An arginine on a helix, flanked by exposed leucine and isoleucine side chains, marked the binding site on the target, a DUF7848 domain-containing protein from Streptomyces. The binder was a nanobody, numbered here sequentially along its chain. All structures were predicted, and every effect on binding was computed from the modelled interface rather than measured.

Target sequence: MNDTYALRRFAVVFDTEPDAEPATYRMQCAVCDAFGPTVEAVQGDDKSTLGARIEAAREASDWVRQHRSTNREHFTYRLIETHPYRLAPGEWRR

Starting nanobody: QVKLEESGGGLVQAGGSLRLSCAASERTFSRKYMAWFRQAPGAEREFVAVIDWRDGSTYYADSVKGRFTISRDNAKVTVYLQMNNLKREDTAVYFCAVASSVGFLLNEYNYDYWGQGTQVTVSS

Co-folded model of the target and the binder:
């Protein structure tokens, strides 16, 4: 009846704020579990946010060629991505 | 299952403009990438443009940068490709595609769902 105590829900949302951390990209060998470098998607030269992510993923994938050059039987890999999320006020809790 | 339907193709004079639409059957691309690819007769399918539904960020192939604009309408679950200053080399079948999770968005192999395509023909 009287709902003066409704609690605000928070939703986990993709972080588009200016201070959001960058997305990151990293390859890992699925045979020996070795990790390549973590590459941050950095906007530094008029690239869009998506352009920076595309370039970071490509740069991270360069490690695969290096790793295989000394590990010729290692054909399987994982791509590890991180993306920024934050809590935002959403709908009221019921 | 996402269903994609392209429209807006046709015949246009060089230097002209055309706007393609891609309607999706569901809201999955509000959290995903949607792209346009094209295929000229006898050629491999090539990347044109991609948009991230989450923040509206875009990326373009060098051959169309400055002439083409990808955009979205979340309310209609629709993505557009505005093509200006069209050239004969833009003649192709244009496809829209959706990726559910990706690190390599320029590679057509990483797109899960595809439309049937719409023909764009640029005449001199």
């Amino acid at each position: 009846m009287n709902d003066t105590y409704a609690l605000r829900r928070f939703a986990v949302v993709f972080d588009t704020e200016p201070d959001a951390e960058p997305a990151t990209y990293r390859m890992q060998c699925a045979v020996c579990d070795a990790f390549g470098p973590t590459v941050e998607a950095v906007q530094g030269d008029d690239k869009s946010t998506l352009g920076a992510r595309i370039e970071a993923a490509r740069e991270a994938s360069d490690w695969v060629r290096q790793h295989r050059s000394t590990n010729r039987e290692h054909f399987t890999y994982r791509l590890i991505e991180t993306h920024p999320y934050r809590l935002a006020p959403g709908e009221w809790r019921r | 299952q996402v269903k994609l339907e392209e429209s807006g193709g046709g015949l246009v004079q060089a230097g002209g403009s055309l706007r393609l639409s891609c309607a999706a059957s569901e809201r999955t691309f509000s959290r995903k990438y949607m792209a346009w690819f094209r295929q000229a007769p006898g050629a491999e399918r090539e990347f044109v443009a991609v948009i991230d539904w989450r923040d509206g960020s875009t990326y373009y192939a060098d051959s169309v940068k400055g002439r083409f604009t990808i955009s979205r309408d979340n309310a209609k679950v629709t993505v557009y490709l505005q093509m200006n200053n069209l050239k004969r080399e833009d003649t192709a079948v244009y496809f829209c595609a959706v990726a559910s999770s990706v690190g390599f968005l320029l590679n057509e192999y990483n797109y899960d769902y595809w439309g049937q395509g719409t023909q764009v023909t640029v005449s001199s």

That arginine, Arg53, formed salt bridges with Asp52 and Asp55 in the binder's CDR2. Binder Tyr59 lay across target Leu50, Gly51 and Ile54, while Leu105 and Leu106 in CDR3 also met Ile54. Each mutant was made from, and compared with, the best design so far, called the incumbent.

## Mutant 1

V102I+N110G outperformed the starting design in silico and became the incumbent. In CDR3, Val102 had only grazed target Glu81, whereas Ile102 packed against target Tyr25, Arg53 and Ile54 and took over from binder Gly103 a backbone hydrogen bond to Glu81. Position 110 made no lasting contact in either form. Better packing by the larger isoleucine was the likelier cause, although the swaps were not separated.

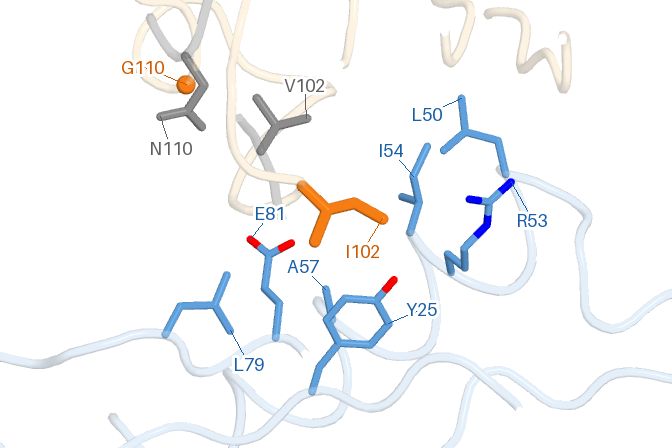
V102I+N110G near target Tyr25, Arg53, Ile54 and Glu81, with old side chains in gray, new ones in orange and target residues in blue. Each close-up shows one of several predicted models, with close polar atoms joined by dashes; some don't hold up in repeat predictions, and the text doesn't count them.

## Mutant 2

G103L gave a better predicted binder and was kept. Glycine had scarcely reached the target, but leucine extended from CDR3 onto target Ala57 and Leu79. Covering this nonpolar patch apparently outweighed the contacts that binder Tyr33, Val50 and Ser57 lost with target Leu50.

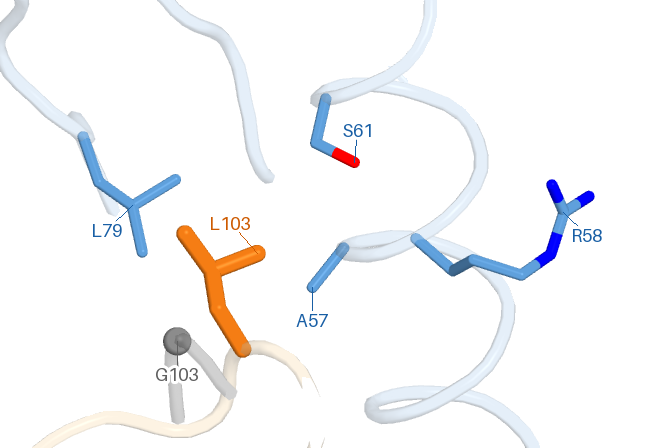
G103L beside target Ala57, Ser61 and Leu79.

## Mutant 3

L103K+L105Y scored far below the incumbent. The leucines had covered target Ala57, Leu79 and Ile54, and neither replacement held a steady contact. A charged lysine and a bulky tyrosine probably suited this hydrophobic surface poorly, though their shares of the loss were unknown.

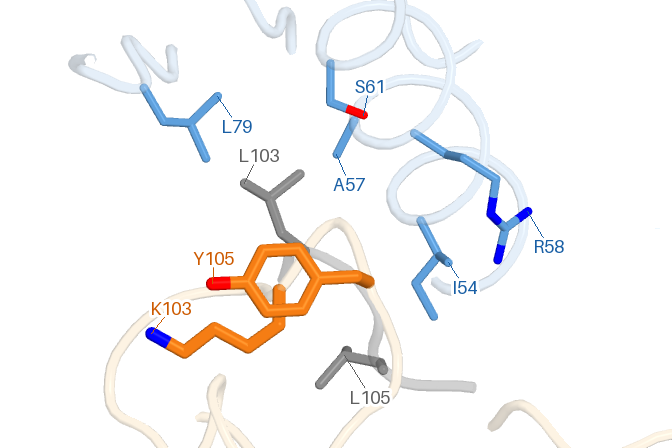
L103K+L105Y with target Ile54, Ala57 and Leu79.

## Mutant 4

R54F+Y59L scored about level with the incumbent and was not adopted. In CDR2, Phe54 kept the arginine's packing on target Phe14 while removing a positive charge near target Arg53. Leu59 retained target Leu50 and Gly51 but no longer reached Ile54. The effects may have been small or may have cancelled.

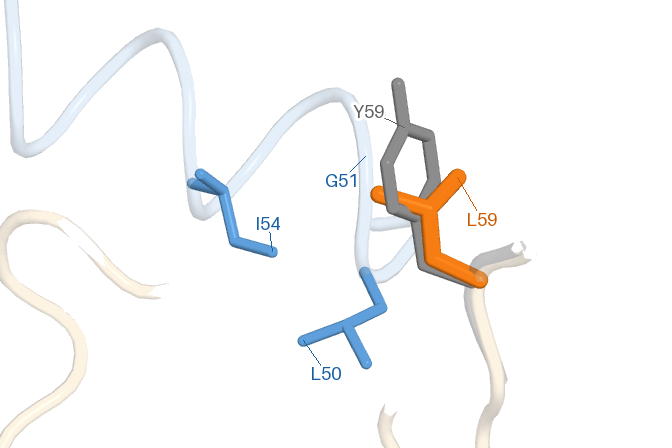
Y59L against target Leu50, Gly51 and Ile54.

## Mutant 5

V50M was predicted to destabilize the complex. This CDR2 valine had only brushed target Leu50 and Ile54. Methionine packed on both, but binder Leu105 lost its hold on Ile54, suggesting that the longer side chain crowded a useful neighbor.

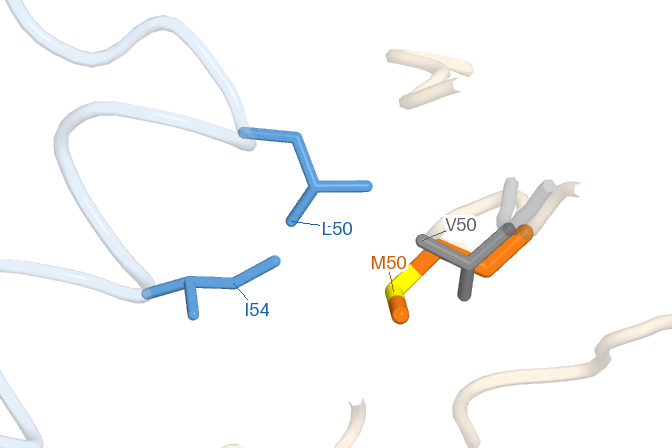
V50M next to target Leu50 and Ile54.

## Mutant 6

S57K+I102M was a much poorer predicted binder. Ser57 in CDR2 had hydrogen-bonded to target Arg53; lysine lost that bond and brought a like charge near the arginine. Met102 kept the isoleucine's partners and added target Leu50 and Ala57, so the contacts showed no obvious defect there, but either swap could have been responsible.

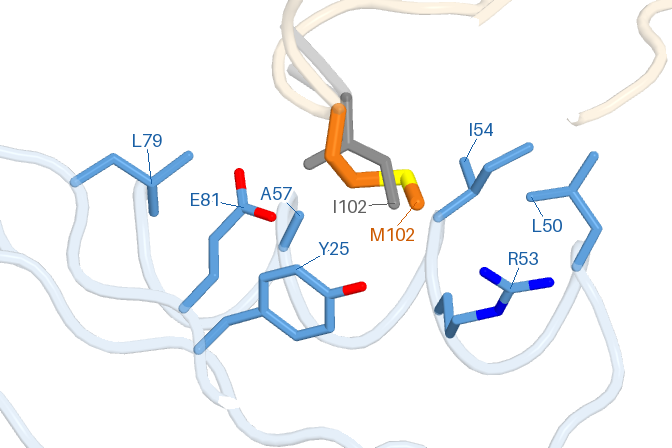
I102M among target Tyr25, Leu50, Arg53, Ile54 and Ala57.

## Mutant 7

I102P+L103S underperformed by a wide margin in silico. Proline touched target Tyr25 and Ala57 but gave up Arg53 and Ile54, and the small, polar serine only skimmed the patch that Leu103 had covered. Reduced hydrophobic burial by CDR3 was a plausible explanation.

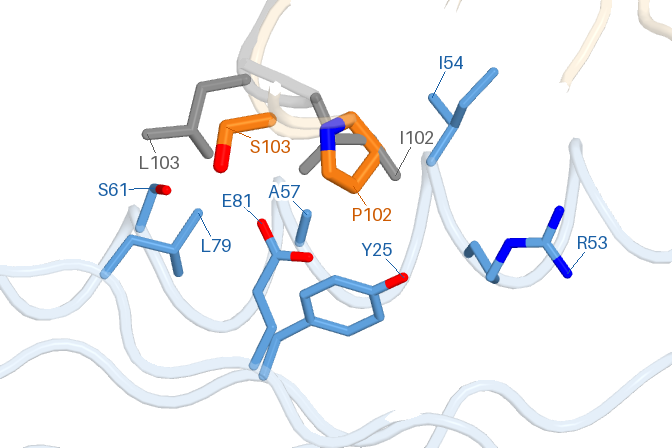
I102P+L103S with target Tyr25, Arg53, Ile54, Ala57 and Leu79.

## Mutant 8

R54I left predicted binding essentially unchanged, and the incumbent stayed. Binder Arg54 had rested on target Phe14, close to the like charge of Arg53, while isoleucine made no stable contact. Relief of repulsion may have offset the lost packing, or the position may have mattered little in this design.

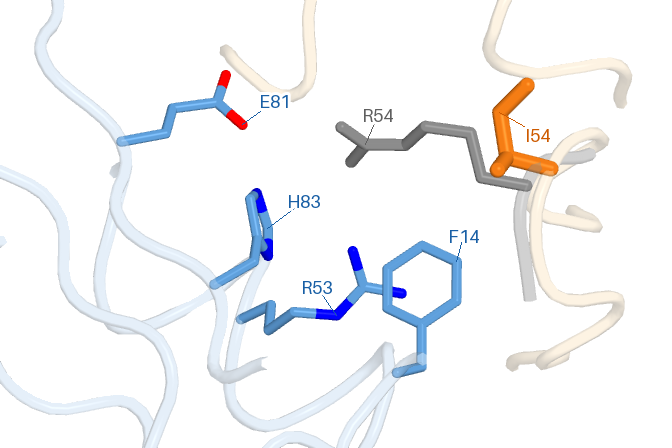
R54I near target Phe14, Arg53 and His83.

## Mutant 9

Y59E performed on a par with the incumbent in silico and was not retained. Glutamate covered target Leu50, Gly51 and Ile54 as tyrosine had and added a hydrogen bond to target Ser48, while binder Ser57 lost its bond to Arg53. An aromatic ring thus seemed dispensable here.

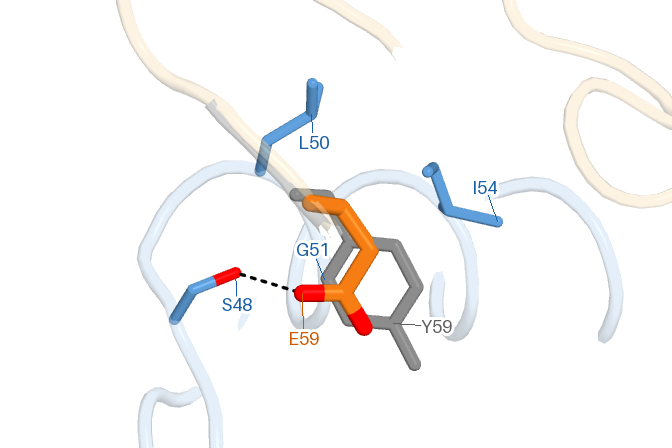
Y59E alongside target Ser48, Leu50, Gly51 and Ile54.

## Mutant 10

Y59I+F104T scored below the incumbent. Ile59 kept target Leu50 but lost Gly51 and Ile54, and binder Leu106 also came away from Ile54. Phe104 in CDR3 had only a glancing contact with target Ser61, and threonine had none. Thinner coverage of the helix offered the simplest reading, although a role for Phe104 in shaping the loop was not excluded.

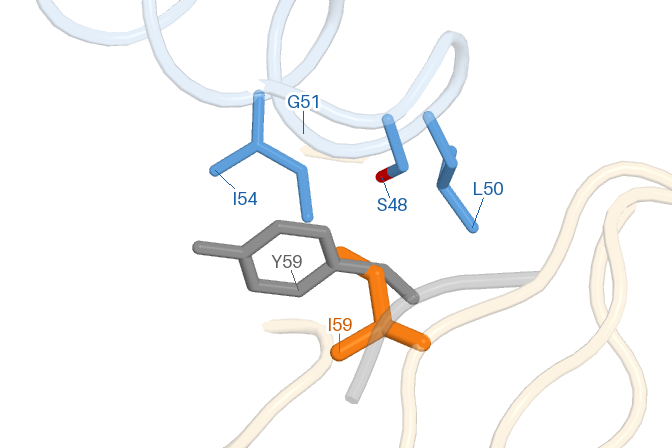
Y59I facing target Leu50, Gly51 and Ile54.

## Mutant 11

S57M+I102F was predicted to destabilize the complex severely. Met57 traded the serine's hydrogen bond to target Arg53 for packing on Ser48 and Thr49, and Phe102 added target Leu50 and Ala57 to the isoleucine's contacts. As in mutant 6, enlarging both positions together fared badly, perhaps because at least one had little room to spare.

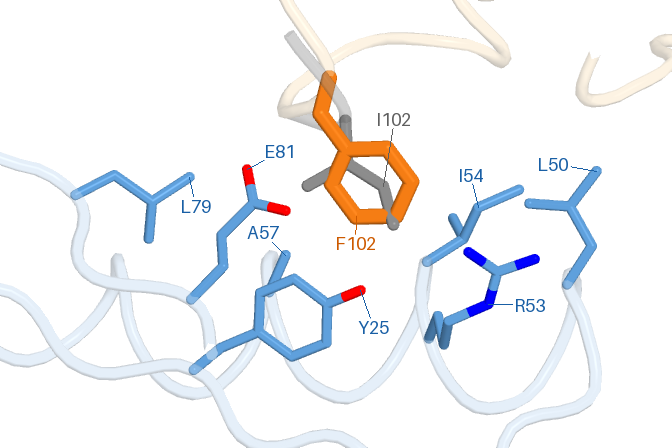
I102F among target Tyr25, Leu50, Arg53, Ile54 and Ala57.

## Mutant 12

D55V+L105W yielded a poorer predicted binder. Val55 stayed on target Phe14 but could not replace the aspartate's salt bridge to Arg53. Trp105 lay against target Arg58 and Ser61, abandoning the leucine's contact with Ile54. Either loss could have explained the result.

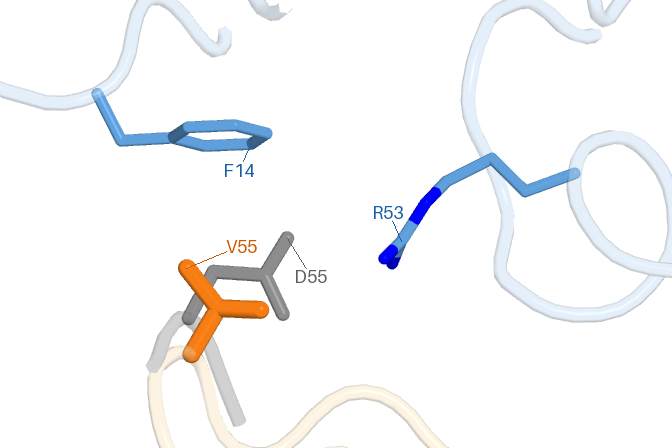
D55V beside target Phe14 and Arg53.

## Mutant 13

Y33F+D55V roughly matched the incumbent in silico and did not replace it. Position 33 in CDR1 remained at the fringe of target Leu50 and Arg53, and Val55 again forfeited the salt bridge. That bridge therefore appeared expendable, which pointed to Trp105 as the likelier liability in mutant 12.

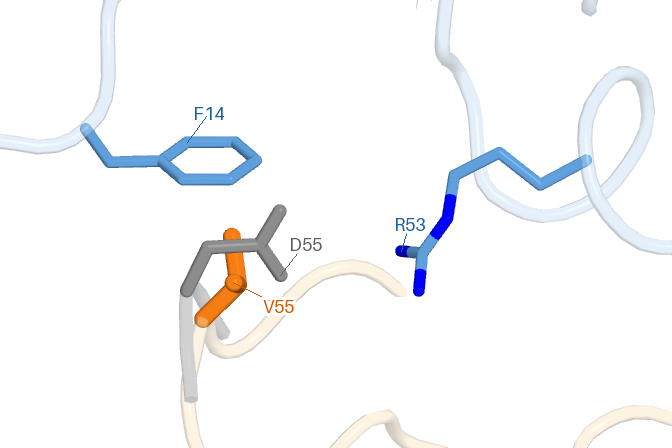
D55V with target Phe14 and Arg53.

## Mutant 14

D52E+L105I was predicted to stabilize the complex and became the incumbent. Glu52 preserved the salt bridge to target Arg53 and the contact with Leu50, and its longer side chain also packed against the arginine. Ile105 held target Ile54 as leucine had. Binder Ser57 exchanged its bond to Arg53 for packing on target Thr49 and Leu50, and Ile102 gained target Ala57. The glutamate's reach may have improved the fit, but neither swap was tested alone.

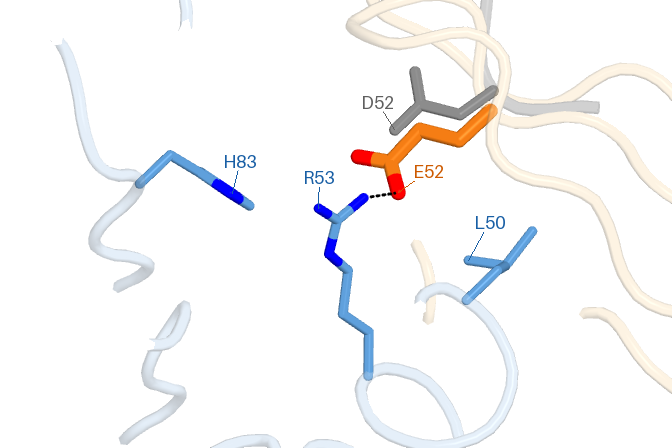
D52E near target Leu50, Arg53 and His83.

## Mutant 15

D55H+L103Y scored far below the new incumbent. His55 replaced the salt bridge to target Arg53 with a hydrogen bond to Tyr85, and Tyr103 left target Ala57 and Leu79 for Ser61. Binder Glu52 and Arg54 also lost packing. Since removing Asp55 had been tolerated earlier, the loss of Leu103 was the stronger suspect.

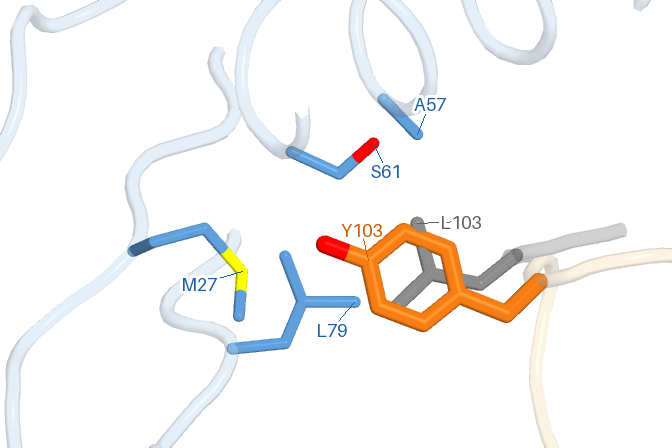
L103Y with target Ala57, Ser61 and Leu79.

## Mutant 16

R54I+S57T underperformed in silico. In this incumbent, binder Arg54 packed on target Phe14 and His83 and hydrogen-bonded to the histidine, and isoleucine did none of this. Thr57 bonded to target Arg53 instead of packing on Thr49 and Leu50. R54I had been neutral in mutant 8, so either the arginine had gained importance or the threonine carried a cost.

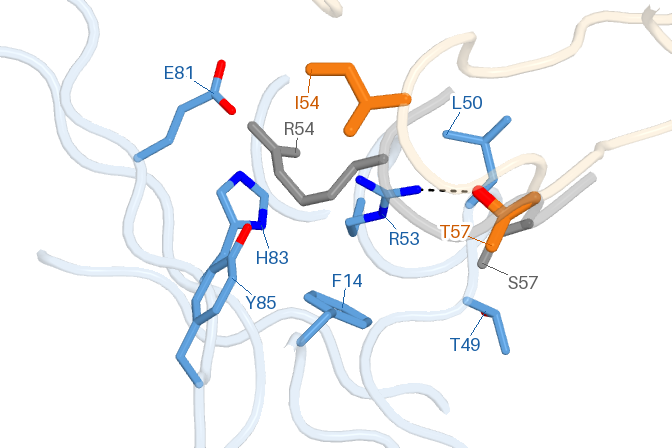
R54I+S57T near target Phe14, Thr49, Leu50, Arg53 and His83.

## Mutant 17

R54V+Y59T was a poorer predicted binder than the incumbent. Val54 lost the arginine's contacts with target Phe14 and His83, and Thr59 reached target Leu50 but not Gly51 or Ile54. These short, branched side chains probably left too much of the site uncovered.

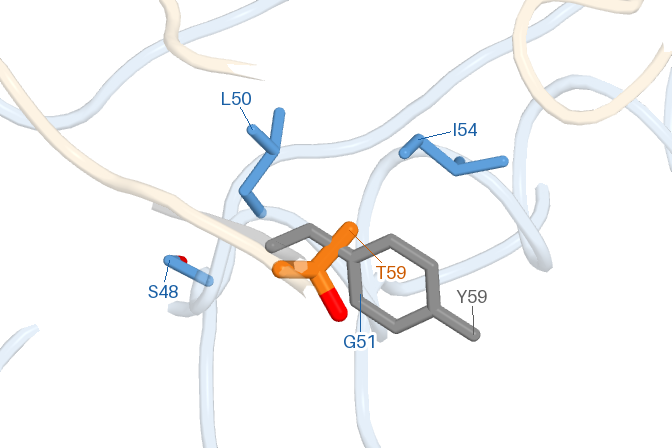
Y59T beside target Leu50, Gly51 and Ile54.

## The final design

Mutant 14 was the best design overall and a far better predicted binder than the starting nanobody. It carried D52E+V102I+G103L+L105I+N110G, and its interface was modelled with confidence.

Final nanobody: QVKLEESGGGLVQAGGSLRLSCAASERTFSRKYMAWFRQAPGAEREFVAVIEWRDGSTYYADSVKGRFTISRDNAKVTVYLQMNNLKREDTAVYFCAVASSILFILNEYGYDYWGQGTQVTVSS

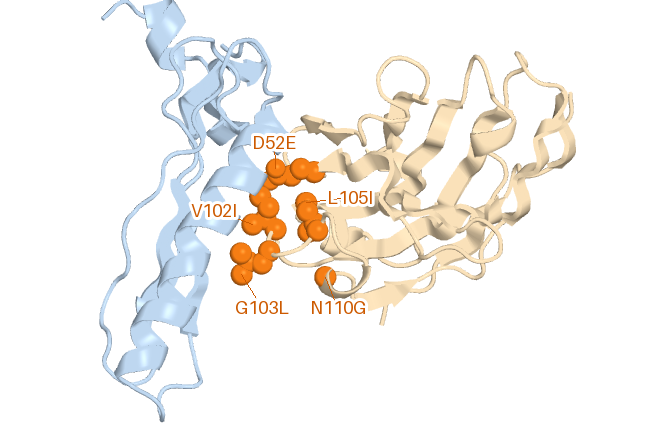
The final complex, with the target in pale blue, the binder in pale orange and side chains that differ from the start as orange spheres.

## What the target wanted from a binder

The predictions favored medium-sized aliphatic side chains in CDR3: isoleucine at 102 against target Tyr25, Arg53, Ile54 and Ala57, leucine at 103 on target Ala57 and Leu79, and isoleucine or leucine at 105, beside Leu106, on target Ile54. Leu103 had the firmest support, since it helped as a single swap and every mutant that replaced it scored far lower.

In CDR2, they favored an acidic residue at 52 paired with target Arg53, glutamate in the best design, together with a small serine at 57 and a side chain at 59 long enough to reach beyond target Leu50. Binder Arg54 appeared worth keeping once it engaged target His83, whereas the salt bridge from Asp55 seemed less important.

They disfavored methionine at binder position 50 and, on the evidence of paired swaps only, aromatic residues at 105, polar or charged residues at 103, proline at 102, short branched residues at 59, and joint enlargement of 57 and 102. Added contacts alone did not ensure better predicted binding; the gains came in designs that covered the nonpolar face of the helix while keeping Arg53 paired with a carboxylate.